# Designing a nanobody against limonene-1,2-epoxide hydrolase

The target is a limonene-1,2-epoxide hydrolase from Alphaproteobacteria, and the sequence used here may represent one domain of the protein.

Target sequence: MSHRATLEALFDDWWAGRLEAIADRFAADAVWHFSAATKPPAIGREAIMAFLTAYAAGAVATRLRLLRAAEDGDTLFIEAVEDFDTAAGRSVLVPYAGVLTFRDGLITDWRDYFDRALVDGQITGTAALPDYAQDLLEPPGR

The site spans helices, strands and loops. It includes the target's helical Trp15 and Ala16, a loop from Val60 to Thr62, the strand residues Arg63 and Asp85, and the nearby loop residues Ala87 and Ala88.

The binder is a 113-residue nanobody, numbered sequentially along its chain and not by an antibody scheme.

Starting design: DVQLQASGGGSVQAGGSLRLSCVASQNIDDFKFIGWYRQVPGSQRERVALIERGEPNYAGSVEGRFTISRDNAKNSIYLQMNNLKPEDSAVYYCRAYTKDDYWGQGTQVTVSS

Predicted starting complex, target first:
């Protein structure tokens, strides 16, 4: 299974609420920078499960869309969009770039880069994805 | 392709009730999630109530007043809206998601003081 196909299967598990299946796709000592540079990473499966559980409690109607991907050996580079509703019912749109490292079909490192301040503003209702950024929700040349 | 038809909007006095209906072109259990969003002019759409993996979820502002339900035999979901307030005035949209995101036409709800 390609690294892209592994990630797409992980997104299906996320949609279905199969949190243990998601965690099992990571190596036992994997490092997930789920908010790179702005929050501490989840290290190891126990911490990854804790993150997934907390996310599931706070996010409704999550969609995870892979726009583009490129593989270089065991590294997968992605452009993606996450969107979800808050408990208050606000829509949050998160275009992001990610870099995943695989070993023996398991994720050992995952780094998600996005604008955390824009995400936080959407959550509180003090910001929205600007009109000039709407094309980030689709692959280029569409 | 999925089609969604929303109905049941109208005008009502504060404290009143309305029931919205949304008929889908396929079984409700085929969707990853399905429910109701609303939009006031100049604002983004916001979730009101949603069924996701068989479980209802409500925005805090409507919890205890609104109830989402389903009738799989009629490919329908409903939103029972009780104790309506002027701030509930909006266009209400039915939304369903599978691999693609589908939105119905809106139905206007107007709540007067």

All structures and effects on binding described here are computed, not measured. Each variant is built on the current lead, initially the starting design, and compared with it.

## 1. D101P

Q: The binder's Asp101, in CDR3, rests against the target's Arg63 and forms a salt bridge with it. What does proline do here?

A: It is predicted to destabilize the complex severely and is not kept. No reliable binding arrangement emerges. Proline cannot pair with arginine's positive charge and also restricts the backbone, so either change could be responsible.

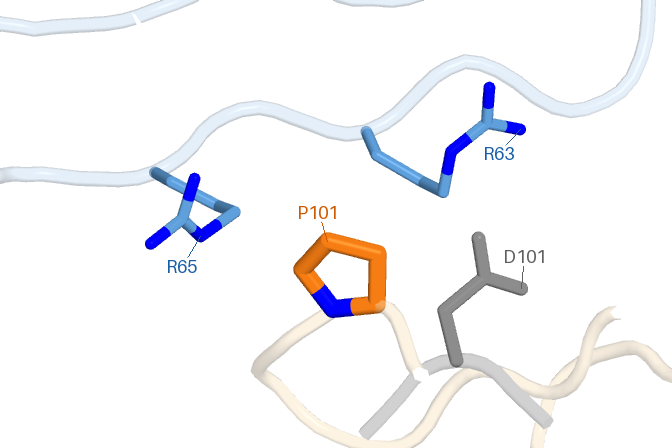
D101P near the target's Arg63 and Arg65, with the old side chain in gray, the new one in orange and target residues in blue. Throughout, dashed lines are the polar contacts of just the one model drawn; the text goes by what most predictions agree on, which may be fewer bonds.

## 2. E52Y

Q: Glu52, in the binder's CDR2, hydrogen-bonds to the backbone of the target's Ala61. How does tyrosine compare?

A: The variant underperforms badly in silico, so Glu52 stays. Its position on the target is too uncertain to read contacts from. A bulky ring probably cannot put a hydrogen-bonding group where the flexible glutamate places its carboxylate.

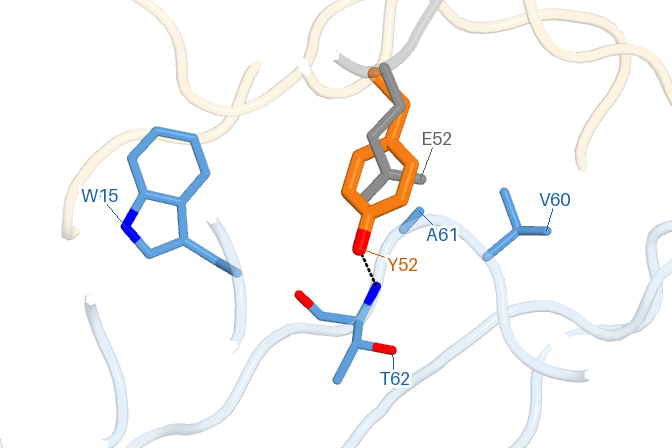
E52Y with the target's Trp15, Val60, Ala61 and Thr62.

## 3. F33Y

Q: The binder's Phe33, in CDR1, lies against the target's Ala61 and Arg63. What follows from adding a hydroxyl to its ring?

A: Predicted binding is reduced, and the mutation is dropped. Tyr33 touches the target's Trp15 and Ala61 and hydrogen-bonds to the Ala61 backbone, but leaves Arg63. Elsewhere, the binder's Gln44, Arg45 and Arg95 gain contacts with the target's Ala128, Ser91 and Asp83, respectively. These gains do not explain the result, and they show that new contacts need not mean a better design.

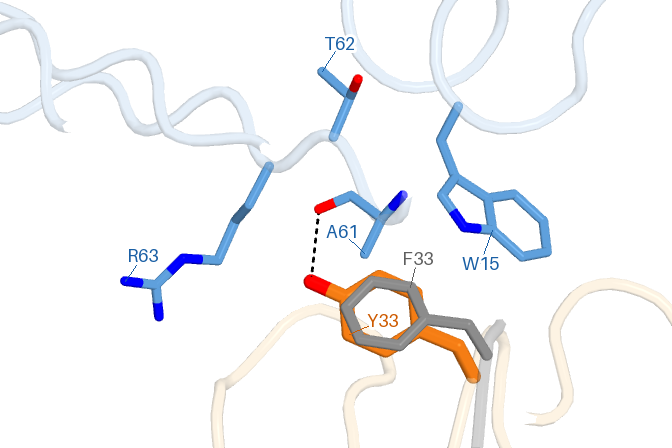
F33Y with the target's Trp15, Ala61, Thr62 and Arg63.

## 4. N57Y

Q: Asn57, in the binder's CDR2, sits against the target's Val60. What happens when it becomes tyrosine?

A: The modelled interaction gets much weaker, and the current lead stands. The variant has no dependable placement on the target. Although an aromatic ring can suit a valine neighbor, tyrosine may be too long for this space.

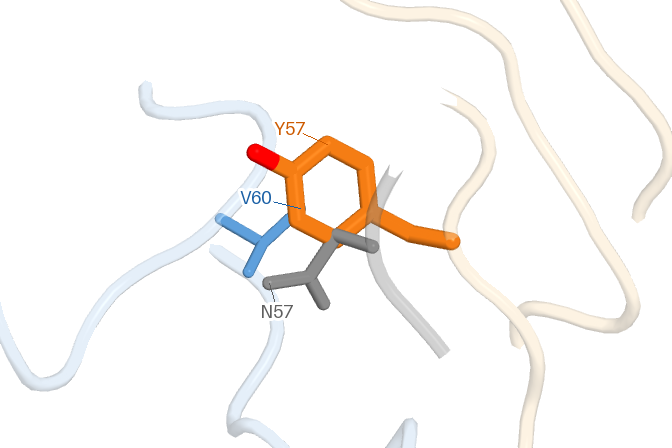
N57Y beside the target's Val60.

## 5. K32P

Q: The binder's Lys32, in CDR1, leans on the target's Trp15. What is the effect of proline?

A: It is expected to reduce affinity sharply, so Lys32 is retained. The complex cannot be modelled with confidence. Proline lacks the long chain that lysine can lay along a tryptophan ring, and it may also distort CDR1.

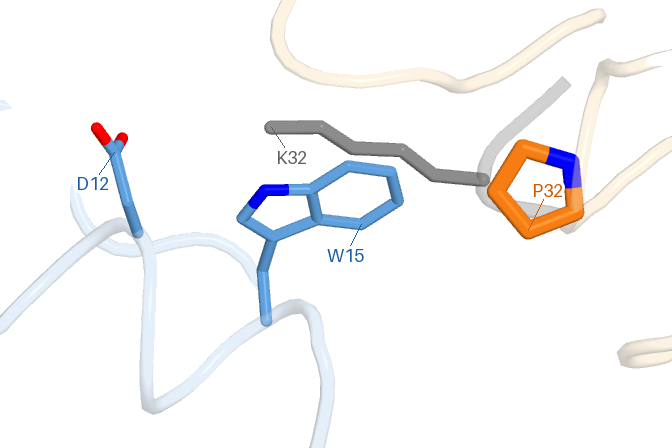
K32P with the target's Asp12 and Trp15.

## 6. F33G

Q: Glycine removes the binder's Phe33 ring, which touches the target's Ala61 and Arg63. How does this variant fare?

A: It underperforms in silico and is set aside. Gly33 makes no consistent contact with the target, while the binder's Tyr97 now reaches Ala61. That contact apparently does not make up for the missing ring.

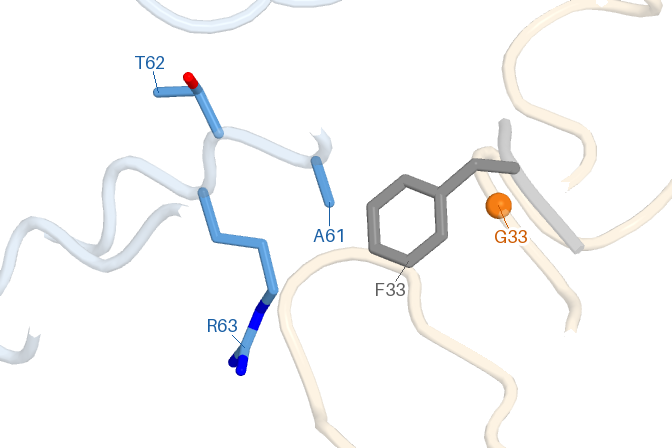
F33G with the target's Ala61, Thr62 and Arg63.

## 7. F33K

Q: What if lysine replaces the binder's Phe33 next to the target's Ala61 and Arg63?

A: Predicted binding is greatly reduced, and Phe33 remains. No trustworthy structure of the complex results. A plausible cause is that lysine removes a flat, nonpolar surface while bringing positive charge close to Arg63.

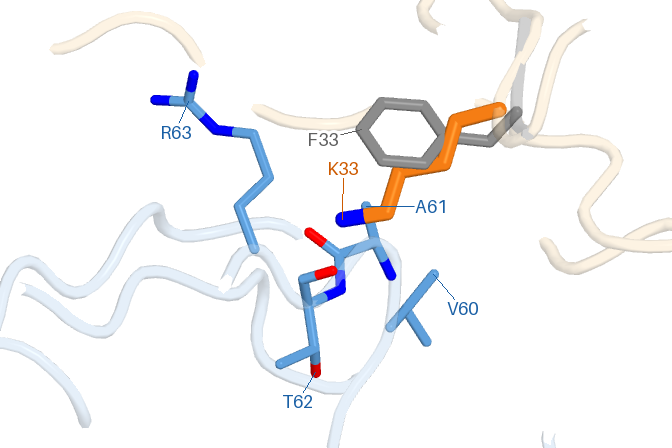
F33K laid onto the earlier design's pose, with the target's Val60, Ala61, Thr62 and Arg63.

## 8. F33H

Q: Histidine offers a different ring for the contact between the binder's Phe33 and the target's Ala61 and Arg63. What is the result?

A: The mutation is predicted to destabilize the complex strongly and is rejected. The binding geometry is uncertain. Histidine is smaller and more polar than phenylalanine, and together the substitutions suggest that a nonpolar ring fits best. The contacts do not reveal why histidine fares worse than glycine.

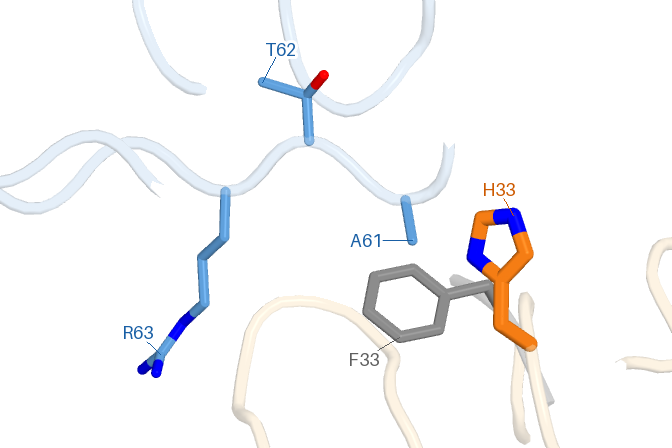
F33H with the target's Ala61, Thr62 and Arg63.

## 9. E52N

Q: The binder's Glu52, which hydrogen-bonds to the target's Ala61 backbone, becomes asparagine. How does the model respond?

A: The modelled interaction becomes far weaker, leaving the starting design as the current lead. No convincing bound arrangement is found. Asparagine can form hydrogen bonds but is shorter and uncharged. Taken with E52Y, this suggests that glutamate's reach, its charge or both matter.

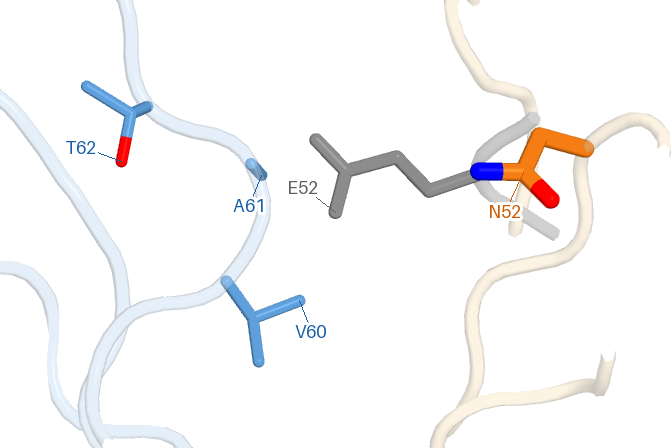
E52N laid onto the earlier design's pose, with the target's Val60, Ala61 and Thr62.

## 10. Y97D

Q: Tyr97, in the binder's CDR3, rests on the target's Arg63. What does aspartate do in its place?

A: The variant outperforms the starting design in silico and becomes the current lead. Asp97 hydrogen-bonds to the target's Trp15. The binder's Lys32 gains hydrogen bonds to the backbone of the target's Trp15 and Thr62, and its Gln44 meets the target's Ala128. Meanwhile, the binder's Phe33 and Asn57 lose their close contacts with Arg63 and Val60, respectively. A small carboxylate probably suits this spot because it can accept a hydrogen bond from the tryptophan ring while sitting near a positive arginine.

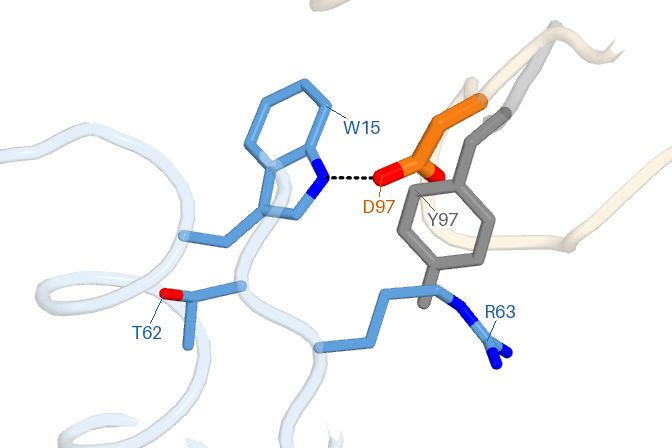
Y97D with the target's Trp15, Thr62 and Arg63.

## 11. D97G

Q: The binder's Asp97 now hydrogen-bonds to the target's Trp15. What happens with glycine at this position?

A: A large reduction in affinity is expected, so Asp97 is kept. Gly97 only grazes Trp15. The binder's Phe33 gains contact with Trp15 and Arg63, but its Lys99 leaves Trp15 and its Arg47 leaves the target's Val60. This suggests that the benefit of Y97D comes from the aspartate itself, and not simply from clearing away tyrosine's bulk.

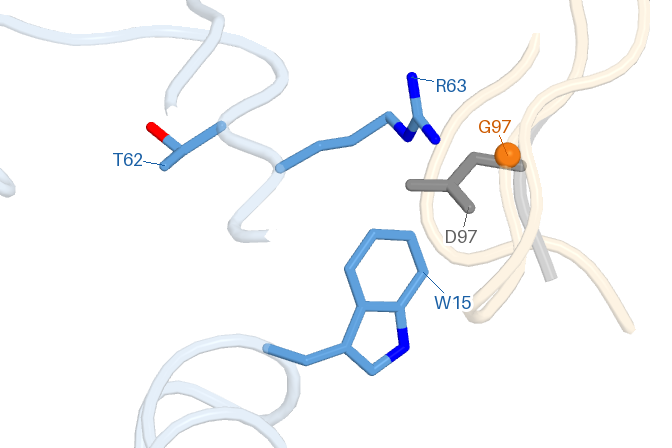
D97G with the target's Trp15, Thr62 and Arg63.

## 12. K99L

Q: In the current lead, CDR3's Lys99 forms a salt bridge with the target's Asp12 and lies along its Trp15. How does leucine perform?

A: It underperforms by a wide margin in silico and is discarded. The model cannot place this variant reliably. Leucine could offer tryptophan a nonpolar surface, but it probably lacks the reach and charge that let lysine engage both neighbors.

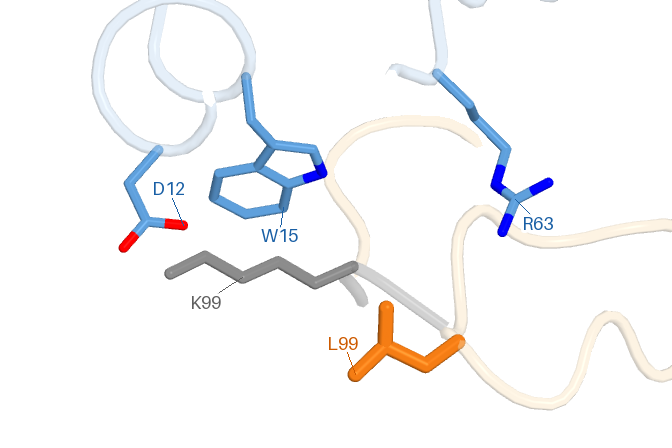
K99L laid onto the earlier design's pose, with the target's Asp12, Trp15 and Arg63.

## 13. D101K

Q: The binder's Asp101 still touches the target's Arg63 and forms a salt bridge with it. What follows from reversing its charge?

A: Predicted binding is drastically reduced, and the current lead is unchanged. No credible complex is obtained. Lysine would be expected to repel Arg63. Since proline and lysine both remove the carboxylate, the lost charge pairing is the simplest shared explanation.

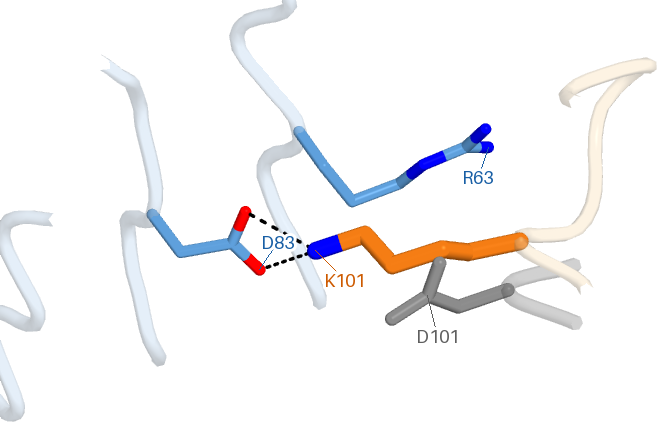
D101K with the target's Arg63 and Asp83.

## 14. R53L

Q: Arg53, in the binder's CDR2, touches the target's Ala16 and hydrogen-bonds to the backbone of Trp15 and Ala16. What changes with leucine?

A: The modelled interaction gets weaker, so Arg53 stays. Leu53 has no lasting contact with the target. Arginine can donate hydrogen bonds to backbone carbonyls from a distance, which likely suits this helical patch better than a shorter, nonpolar side chain does.

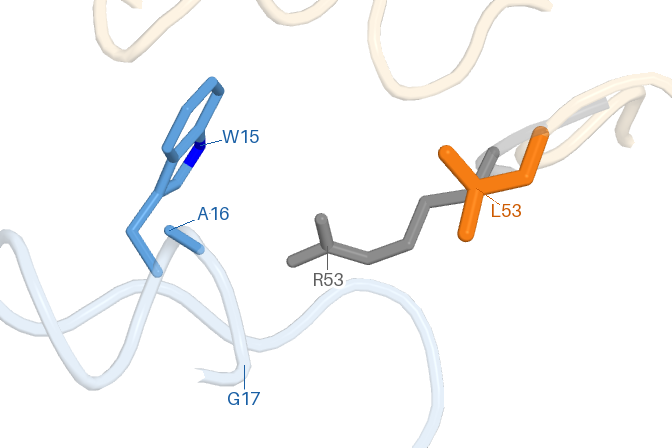
R53L with the target's Trp15, Ala16 and Gly17.

## 15. A59G

Q: Ala59, in the binder's CDR2, only brushes the target's Ala88. What does removing its methyl group do?

A: The mutation is predicted to stabilize the complex and joins Y97D in the current lead. Gly59 itself remains a marginal contact, but the binder's neighboring Gly60 gains a backbone-to-backbone hydrogen bond with Ala88. Glycine's flexibility may let the chain settle against this target loop.

There are apparent costs. The binder's Lys32, Glu52 and Arg53 lose their hydrogen bonds to the backbone of the target's Thr62, Ala61 and Trp15, respectively, and its Asp101 approaches the like-charged Asp83 of the target. The contacts therefore explain the gain only partly, and the Glu52 hydrogen bond may not be that residue's whole role.

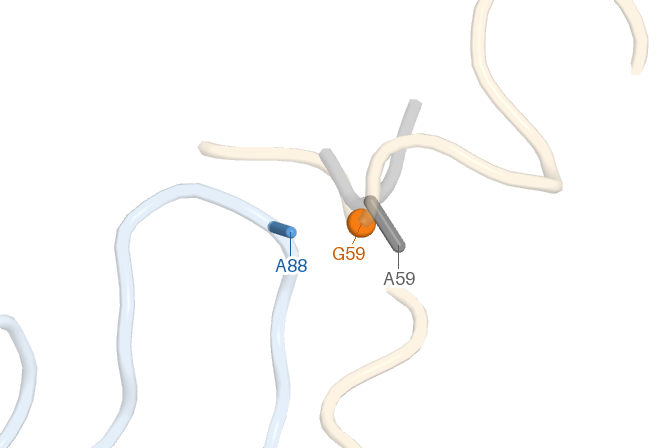
A59G beside the target's Ala88.

## 16. N57H

Q: In the current lead, the binder's Asn57 makes only glancing contact with the target's Val60. How does histidine compare?

A: It is expected to enhance affinity and is carried forward. His57 sits against Val60, and the binder's Lys32, Glu52 and Arg53 regain their hydrogen bonds to the backbone of the target's Thr62, Ala61 and Trp15. A compact ring may fill a space that asparagine leaves open and tyrosine overfills. That comparison is tentative, because N57Y was made on the starting design.

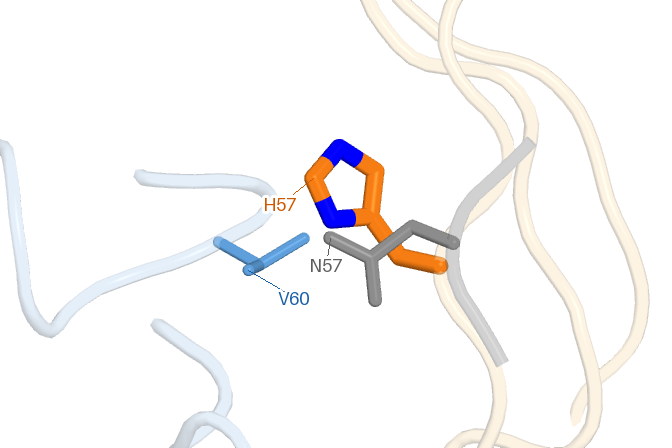
N57H beside the target's Val60.

## The final design

The best design overall combines Y97D, A59G and N57H, and its predicted binding is greatly improved over the start.

Final sequence: DVQLQASGGGSVQAGGSLRLSCVASQNIDDFKFIGWYRQVPGSQRERVALIERGEPHYGGSVEGRFTISRDNAKNSIYLQMNNLKPEDSAVYYCRADTKDDYWGQGTQVTVSS

Its interface is modelled with confidence. In this structure, the binder's Asp97 also forms a salt bridge with the target's Arg63.

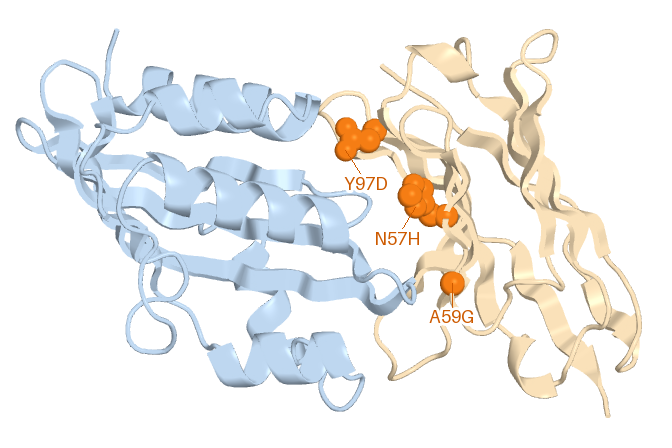
The whole final complex, with the target in pale blue, the binder in pale orange and the side chains that differ from the start as orange spheres.

## What this target wants from a binder

The predictions favor charged CDR3 residues around the target's Trp15 and Arg63. On the binder, Asp97 engages both, Asp101 pairs with Arg63, and Lys99 lies along Trp15 while pairing with the target's Asp12. The long, positive side chains of the binder's Lys32 and Arg53 hydrogen-bond to the target backbone around Trp15.

Along the target's stretch from Val60 to Arg63, the models prefer a nonpolar ring at binder position 33, glutamate at 52 and a compact histidine ring at 57. Glycine at binder position 59 seems to help the adjacent backbone meet the target's Ala88.

The binder's framework also carries part of the modelled interface, although these positions are not varied. Its Tyr37 and Arg47 engage the target's Asp85, its Arg45 pairs with the target's Asp83, and its Gln44 hydrogen-bonds to the target's Ser91, Gln122 and Leu129.

The predictions argue against proline at binder positions 32 and 101, lysine at 33 or 101 near the target's Arg63, and leucine in place of Arg53 or Lys99. They also disfavor glycine at 33 or 97, tyrosine at 33, 52 or 57, histidine at 33 and asparagine at 52.